# Designing a minibinder for an AraC/XylS-type helix-turn-helix protein

The target, an HTH araC/xylS-type domain-containing protein from Acidobacteriota: MHERVANPWTVENMAASAGMSRSAFALRFKELLGETPLGYLTNWQMHTATGLLREDNRKLFEVARSVGYDSDAAFSKAFKRVLGMAPKAYRRSVAEAPGS

The starting design, a minibinder of 93 residues: SNSEEQVKEFLKIVKKLGLTKEDIDEVVKMEKEEYAGEEVDEKEVKEAKKKAKKMSDEERASYLVNFATKQPGDPSLFKEFLETVLEIKEANQ

Backbone model:
């Protein structure tokens, strides 16, 4: 399992696999994914952003816009909440990956 | 864009799993607890709701959920998103 966006295991497939009832939708979201429905969507956006930060060397504003954020501050806050570090720090950390 | 595709897929899942009114209350409780203490820009929330009222149901659902990811400390945006999804489902019966 290498990337969430290309992963054939969508939320729909996971819910169906768990045999979930329709009335337990939100609770099963949290139990299966460790996140609320809103948190899941935010997490997905931020993980997409990590790919853009690694591959394209785009400006932070451009990365934020591509995942639906109009504000660098709002993007940085959400990114730090999900990834545990600011986007600039993340980009630096992957550029300094072990291999030297 | 990646954001639009992710929101579209999310909407499909929510619609397909048969959201009910009871689910909305349960989700709102979970989101409120998850994001308790998050700062809220109440002016932006009010403006977003006002703007959303002038949109079609499908436009409104996408707008509300996208805005809700930015203001998670006020679960009312996500609540309105789920209510809008239910309205679409009922209209398509």
């Amino acid at each position: 399992m290498h990337e969430r966006v290309a992963n054939p295991w969508t939320v729909e497939n996971m819910a169906a696999s768990a045999g979930m009832s329709r009335s337990a939708f939100a609770l099963r979201f949290k139990e299966l994914l460790g996140e609320t429905p809103l948190g899941y969507l935010t997490n997905w956006q931020m993980h997409t952003a990590t790919g853009l930060l690694r591959e394209d060397n785009r400006k932070l504003f451009e990365v934020a816009r591509s995942v639906g954020y109009d504000s660098d501050a709002a993007f940085s806050k959400a990114f730090k909440r999900v990834l545990g570090m600011a986007p600039k720090a993340y980009r630096r950390s992957v550029a300094e990956a072990p291999g030297s | 864009s990646n954001s639009e595709e992710q929101v579209k897929e999310f909407l499909k899942i929510v619609k397909k799993l048969g959201l009910t009114k009871e689910d909305i209350d349960e989700v709102v409780k979970m989101e409120k607890e998850e994001y308790a203490g998050e700062e809220v820009d109440e002016k932006e929330v009010k403006e977003a709701k006002k703007k959303a009222k002038k949109m079609s149901d499908e436009e409104r659902a996408s707008y509300l959920v996208n805005f809700a990811t930015k203001q998670p400390g006020d679960p009312s945006l996500f609540k309105e998103f789920l209510e809008t999804v239910l309205e679409i489902k009922e209209a398509n019966q």

The site on the target is mostly helical. It includes a hydrophobic surface formed by Phe25, Pro37, Leu38, Leu41 and Trp44, polar residues such as Thr36 and Gln45, and a loop running from Gly68 to Asp70. The binder meets it with helices 1, 2, 4 and 5.

Every structure and binding outcome described here is computed, not measured. Each mutant makes two changes to the running best, initially the starting design, and is compared with it.

## Helix 2 and the edges of the site

What happens with M30R and E31R, both in helix 2?

Result: The mutant is expected to be a weaker binder and is set aside. Met30 originally rests against target Leu27 and Thr36, while Glu31 hydrogen-bonds to target Thr36 and the Leu38 backbone. Arginine cannot replace glutamate as a hydrogen-bond acceptor, which may matter, but the mutant cannot be placed reliably on the target.

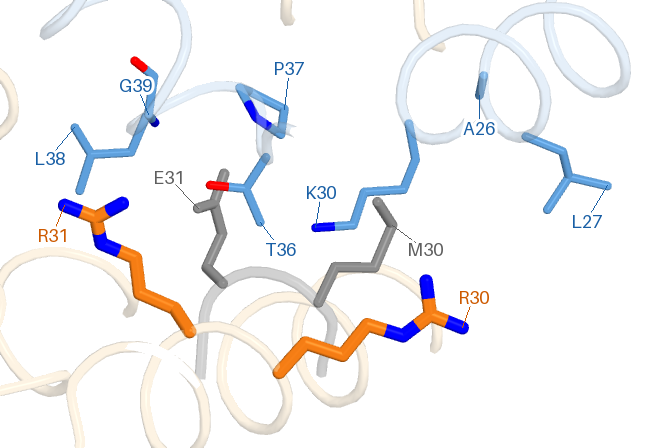
M30R and E31R near target Leu27, Thr36 and Leu38, with old side chains gray, new ones orange and target residues blue. Here and below, any dashes link polar atoms that lie close in one sampled model; the text counts only contacts that most of the models share.

How do the conservative changes I13V and K70R fare?

Result: Predicted binding is about the same, so the starting design stays. The shorter Val13 loses contact with target Val11. Arg70 keeps lysine's contacts with target Gly68 and Tyr69 and adds a salt bridge to Asp70. The loss and gain may cancel, or both may be minor.

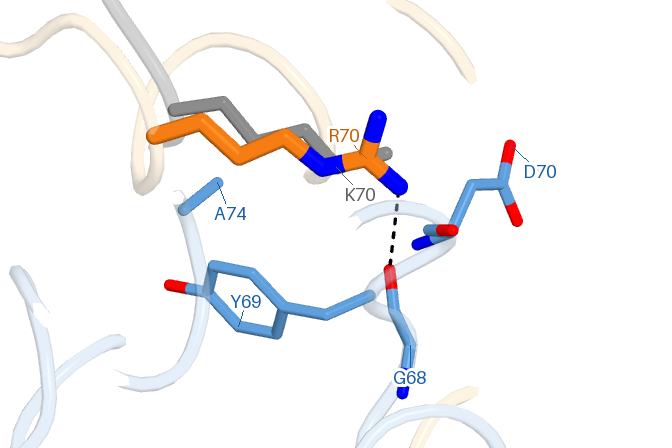
K70R beside target Gly68, Tyr69 and Asp70.

What follows from N2F in helix 1 and V27P in helix 2?

Result: A weaker binder is expected, and neither change is kept. Asn2 had touched target Thr48, and Val27 target Pro37; the mutant's position on the target is uncertain. Proline lacks the backbone NH that a helix needs, so it may distort helix 2.

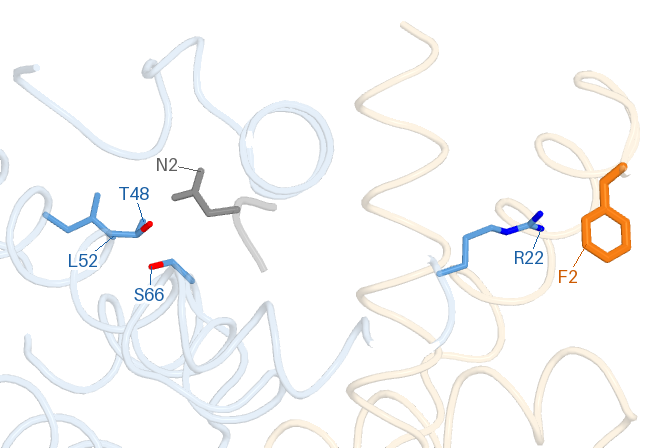
N2F, overlaid on the earlier pose, near target Thr48, Leu52 and Ser66.

## Outlying positions and helix 4

What do E47K in helix 3 and K89L in helix 5 do?

Result: This mutant is expected to be a much stronger binder and becomes the running best. Neither position has a steady target contact before or after. Elsewhere, binder Gln6 gains packing and a backbone hydrogen bond at target Leu41 while losing its packing on Gln45. Binder Ile13 reaches target Phe29, and binder Ser3 leaves target Ser66 and Val67. The effect is presumably indirect, perhaps through how the binder's helices settle.

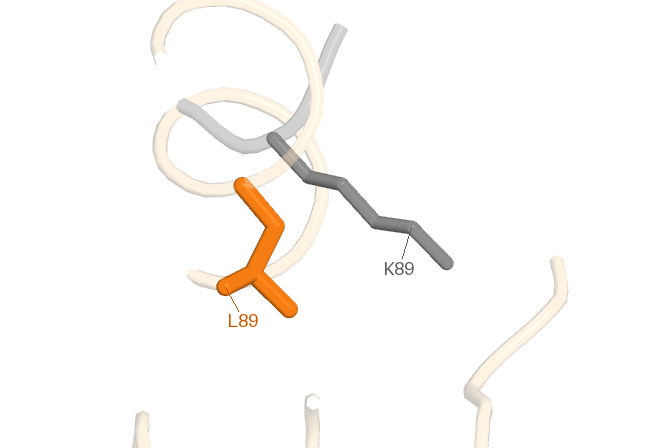
K89L, with the old binder overlaid on the new pose and no target residue near enough to draw.

How does E31S combine with N66F in helix 4?

Result: The pair is expected to give a weaker binder and is dropped. Ser31 still touches target Leu38 but lacks glutamate's hydrogen bonds to Thr36 and the Leu38 backbone. Phe66 lies against target Val67 and Gly68, without asparagine's hydrogen bond to Gln45. Either polar loss could be responsible.

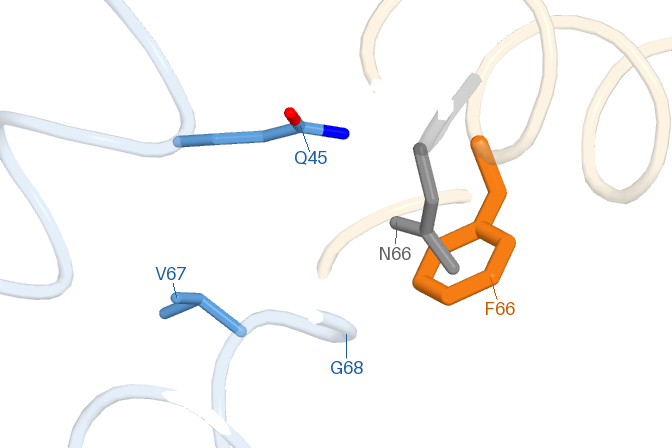
N66F with target Gln45, Val67 and Gly68.

What comes of V14A in helix 1 with F67E in helix 4?

Result: A much stronger binder is expected, and both changes join the running best. Ala14 touches target Phe25, as valine did. Phe67 had no steady contact, and Glu67 sits near target Asp70, a like charge, so the local contacts do not explain the gain. New bonds elsewhere may contribute: binder Glu38 forms a salt bridge with target Arg81, and binder Asn2 hydrogen-bonds to target Trp44 and Thr48.

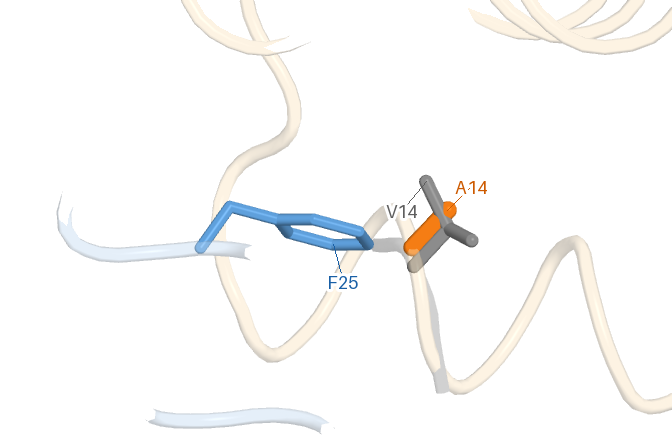
V14A beside target Phe25.

What is the effect of N66Q and F81Y, each slightly enlarging a side chain?

Result: The mutant is expected to be a much weaker binder and is discarded. Gln66 stays against target Gly68 but loses the hydrogen bond to Gln45, and binder Thr69 loses its backbone hydrogen bond to target Tyr69. Tyr81 touches target Leu41, as phenylalanine did. The longer amide may upset the polar network, though the added hydroxyl could also be costly.

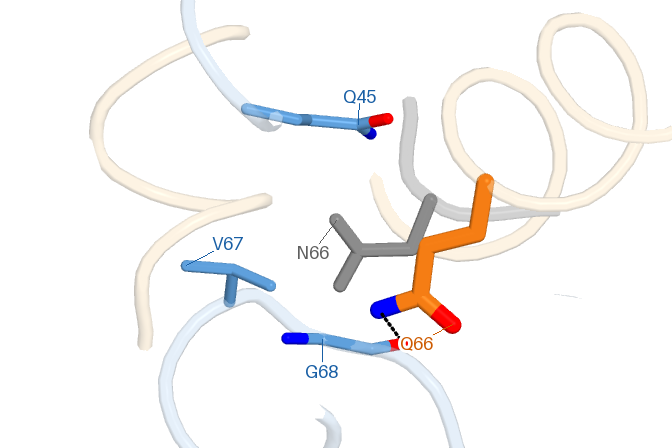
N66Q near target Gln45, Val67 and Gly68.

## The surface around target Phe25 and Pro37

How does helix 1 respond to E5D and L17I?

Result: Expected binding hardly moves, and the running best stands. Asp5 only grazes target Trp44, where glutamate had packed. Ile17 keeps leucine's contacts with target Phe25, Arg28 and Phe29, adding Leu32 and a backbone hydrogen bond to Arg28. Extra contacts do not necessarily improve a design.

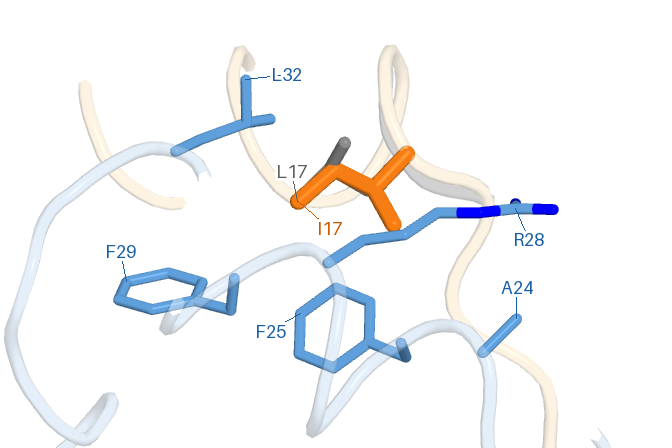
L17I among target Phe25, Arg28, Phe29 and Leu32.

What about L17Y together with E34S?

Result: These are expected to make a much weaker binder, so neither is kept. Tyr17 reaches target Leu32 but leaves Phe29, and binder Ile13 loses target Leu33. Ser34 retains little of glutamate's contact with target Thr36. A bulky, polar ring may fit this patch less well than leucine or isoleucine, although the serine could share the blame.

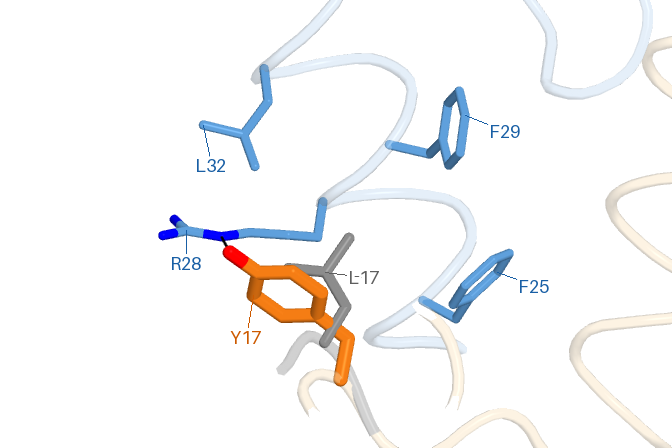
L17Y with target Phe25, Arg28, Phe29 and Leu32.

What do the hydrophobic swaps L19V and V27L bring?

Result: A much weaker binder is expected, leaving the running best in place. Binder position 19 still touches target Phe25, and position 27 still touches target Phe25, Ala26 and Pro37, so these contacts offer no explanation. Binder Phe78 does lose target Leu41, suggesting that altered side-chain shapes may shift the wider fit.

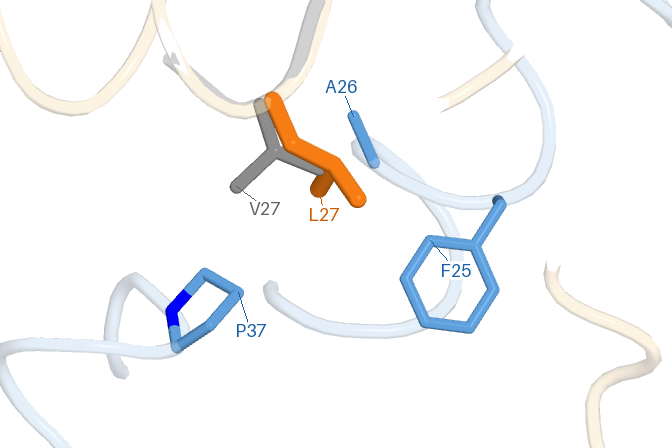
V27L beside target Phe25, Ala26 and Pro37.

How do G18N in a loop and F78L in helix 5 turn out?

Result: The mutant is expected to be a weaker binder and is not retained. Position 18 makes no steady target contact with either residue. Phe78 spans target Pro37, Leu38 and Leu41, whereas Leu78 reaches only Leu38. Reduced hydrophobic coverage is a plausible cause.

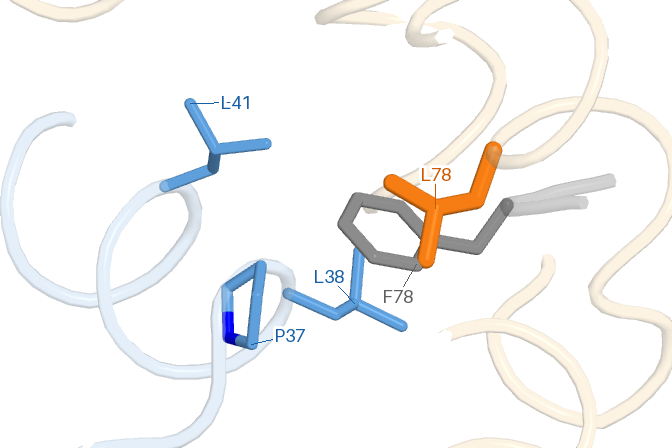
F78L near target Pro37, Leu38 and Leu41.

## The polar and charged rim

What happens when helix 4 takes T69M and K70Y?

Result: The design is expected to be a much weaker binder, and both changes are dropped. Met69 keeps threonine's packing on target Leu41, Thr42 and Gln45 but loses the hydrogen bonds to target Gln45 and Tyr69. Binder Tyr70 bonds to the target's Gly68 backbone but gives up lysine's salt bridge to target Asp70. This region seems to need polar partners as well as packing.

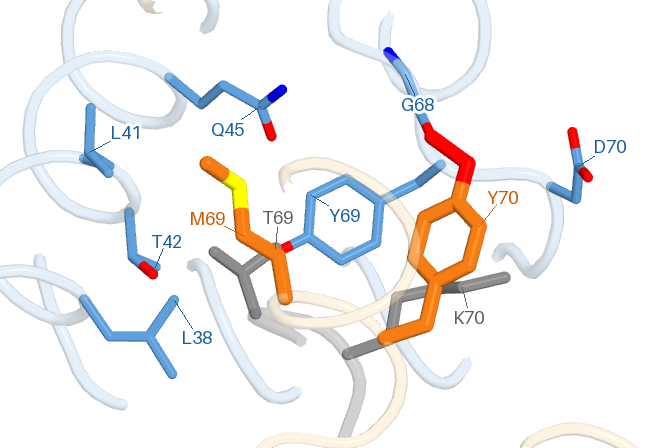
T69M and K70Y with target Leu41, Gln45, Gly68, Tyr69 and Asp70.

Does shortening two acidic side chains, through E26D and E38D, alter the prediction?

Result: The mutant is expected to bind about as well, and the running best is unchanged. Glu26 had rested on target Ser23, while Asp26 only brushes target Ala24 and Ala26. Asp38 preserves the salt bridges to target Lys77 and Arg81, suggesting that charge matters more than length there.

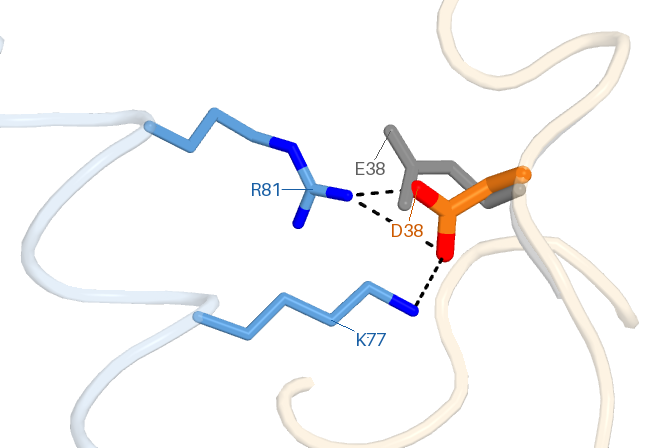
E38D with target Lys77 and Arg81.

What if E5V and D23N remove two negative charges?

Result: No real difference in binding is predicted, so neither is carried forward. Val5 lies against target Trp44, as glutamate did. Asn23 keeps aspartate's contact with target Phe25 but loses its hydrogen bond to target Ser23, which appears dispensable.

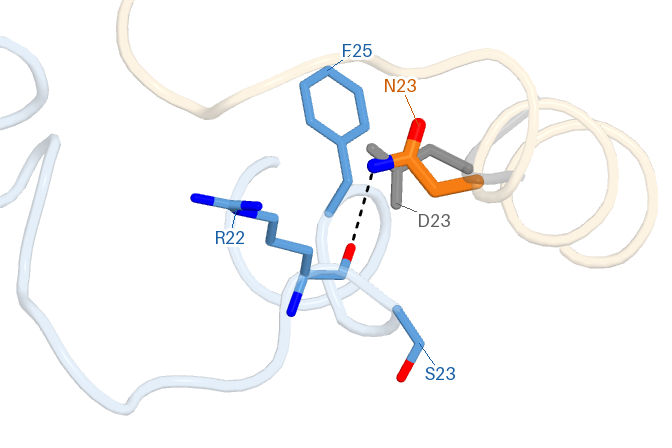
D23N near target Arg22, Ser23 and Phe25, with the old binder overlaid on the new pose.

## In and around the target's Leu38 to Gln45 stretch

Where do Q6K and E31D lead?

Result: They are expected to produce a much weaker binder and are discarded. Lys6 still touches target Leu41 and Trp44 but lacks glutamine's hydrogen bonds to Gln45 and the Leu41 backbone. Asp31 scarcely reaches target Thr36 and Leu38, losing its hydrogen bonds too. Keeping the charge at position 31 apparently does not preserve these bonds without glutamate's reach.

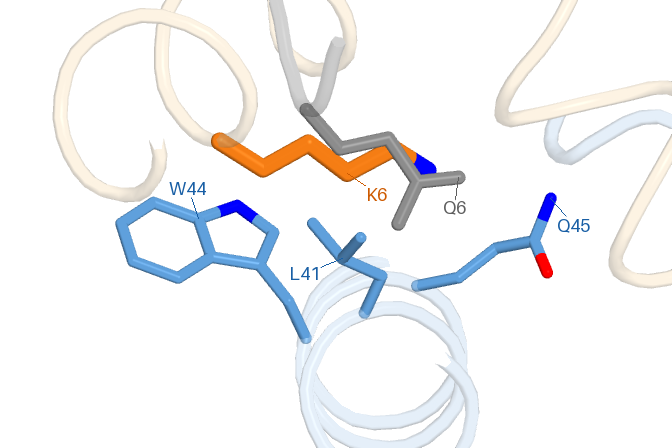
Q6K beside target Leu41, Trp44 and Gln45.

How does F78L fare when paired with A68M?

Result: A weaker binder is expected, and the running best stays. Met68 settles against target Leu38, which alanine hardly reached, but Leu78 has no steady target contact. Both mutants containing F78L do worse, which points to the lost ring without isolating it.

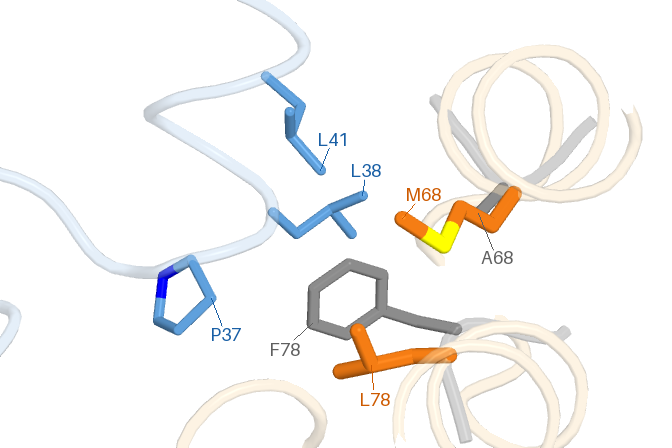
A68M and F78L with target Pro37, Leu38 and Leu41.

What happens when E5V and L17I come together?

Result: Predicted binding stays roughly level, and the pair is not adopted. Val5 keeps the contact with target Trp44, and Ile17 again adds target Leu32 to leucine's partners. Binder Asn2 loses its hydrogen bonds to target Trp44 and Thr48, so those probably contribute little.

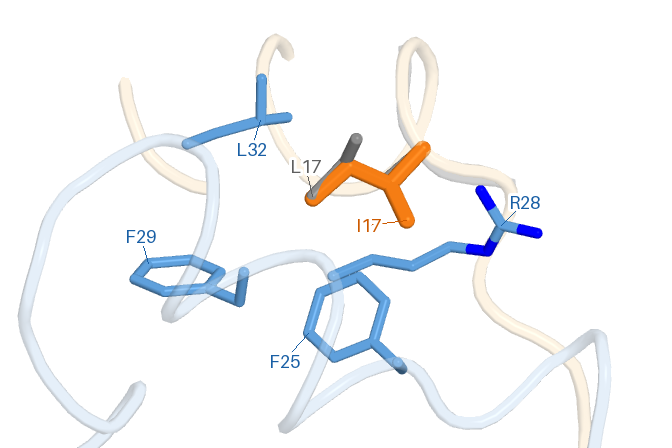
L17I near target Phe25, Arg28, Phe29 and Leu32.

What is predicted for N66E with F78N?

Result: This mutant is expected to be a much weaker binder and is set aside. No reliable complex emerges, so its contacts are unknown. Asparagine seems a poor substitute for a ring covering target Pro37, Leu38 and Leu41, and glutamate may disturb the bond that Asn66 made to target Gln45.

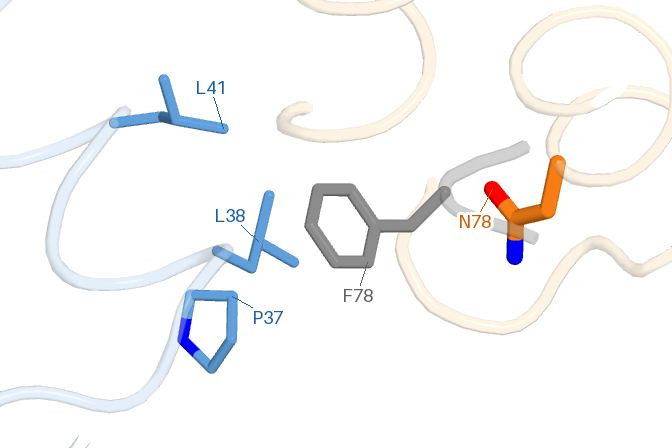
F78N, overlaid on the earlier pose, near target Pro37, Leu38 and Leu41.

How do Q6M and F78Y compare with the running best?

Result: A much weaker binder is expected, and neither change is kept. Met6 lies along target Leu41, Trp44 and Gln45 without glutamine's hydrogen bonds. Tyr78 touches target Leu38 and bonds to its backbone but leaves Pro37 and Leu41. Either the missing amide or the displaced ring could account for the decline.

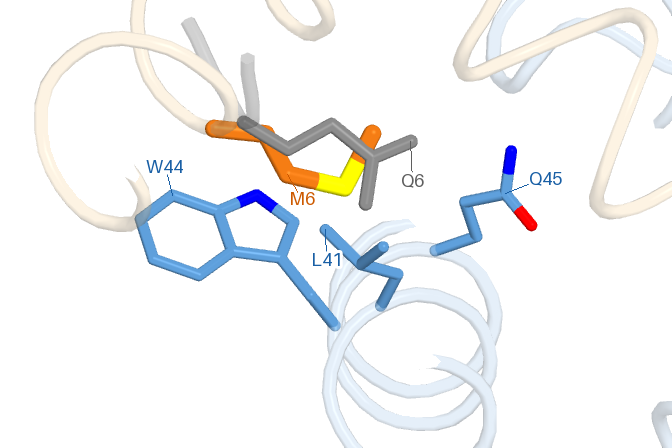
Q6M with target Leu41, Trp44 and Gln45.

## The whole interface

The best design overall carries V14A, E47K, F67E and K89L, and is expected to be a much stronger binder than the start, with a confidently predicted interface.

Its sequence: SNSEEQVKEFLKIAKKLGLTKEDIDEVVKMEKEEYAGEEVDEKEVKKAKKKAKKMSDEERASYLVNEATKQPGDPSLFKEFLETVLEILEANQ

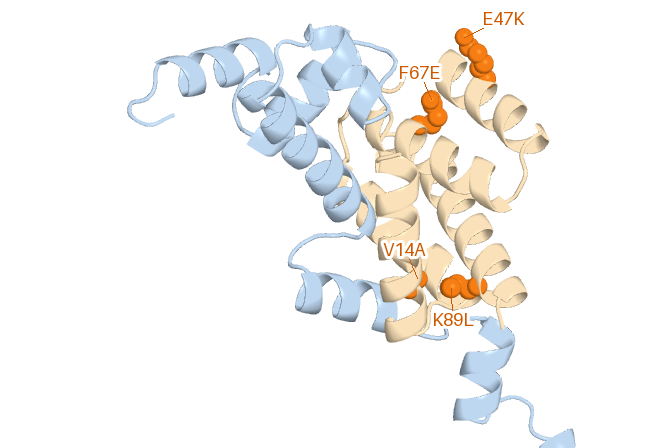
The final complex, with the target pale blue, the binder pale orange and side chains that differ from the start as orange spheres.

Because changes came in pairs, the preferences of single positions are inferences. The predictions favor closely fitted hydrophobic side chains, especially binder Phe78 across target Pro37, Leu38 and Leu41; mutants with leucine, asparagine or tyrosine there all fare worse. Around target Phe25, they favor leucine or isoleucine at binder position 17, alongside Ala14, Leu19 and Val27.

They also favor polar side chains of particular length and chemistry: binder Gln6 for target Gln45 and the Leu41 backbone, binder Glu31 for target Thr36 and the Leu38 backbone, binder Asn66 for target Gln45, and binder Thr69 for target Gln45 and Tyr69. At the rim, an acidic residue at binder position 38 suits target Lys77 and Arg81, and a basic one at position 70 suits target Asp70. Binder positions 5, 23 and 26 tolerate the changes tried.

Positions with no steady target contact deserve exploration, since both predicted gains involve them. Within the interface, the predictions favor avoiding proline in helix 2, added polarity on the hydrophobic patches, and replacements that keep a contact but sacrifice the central hydrogen bonds.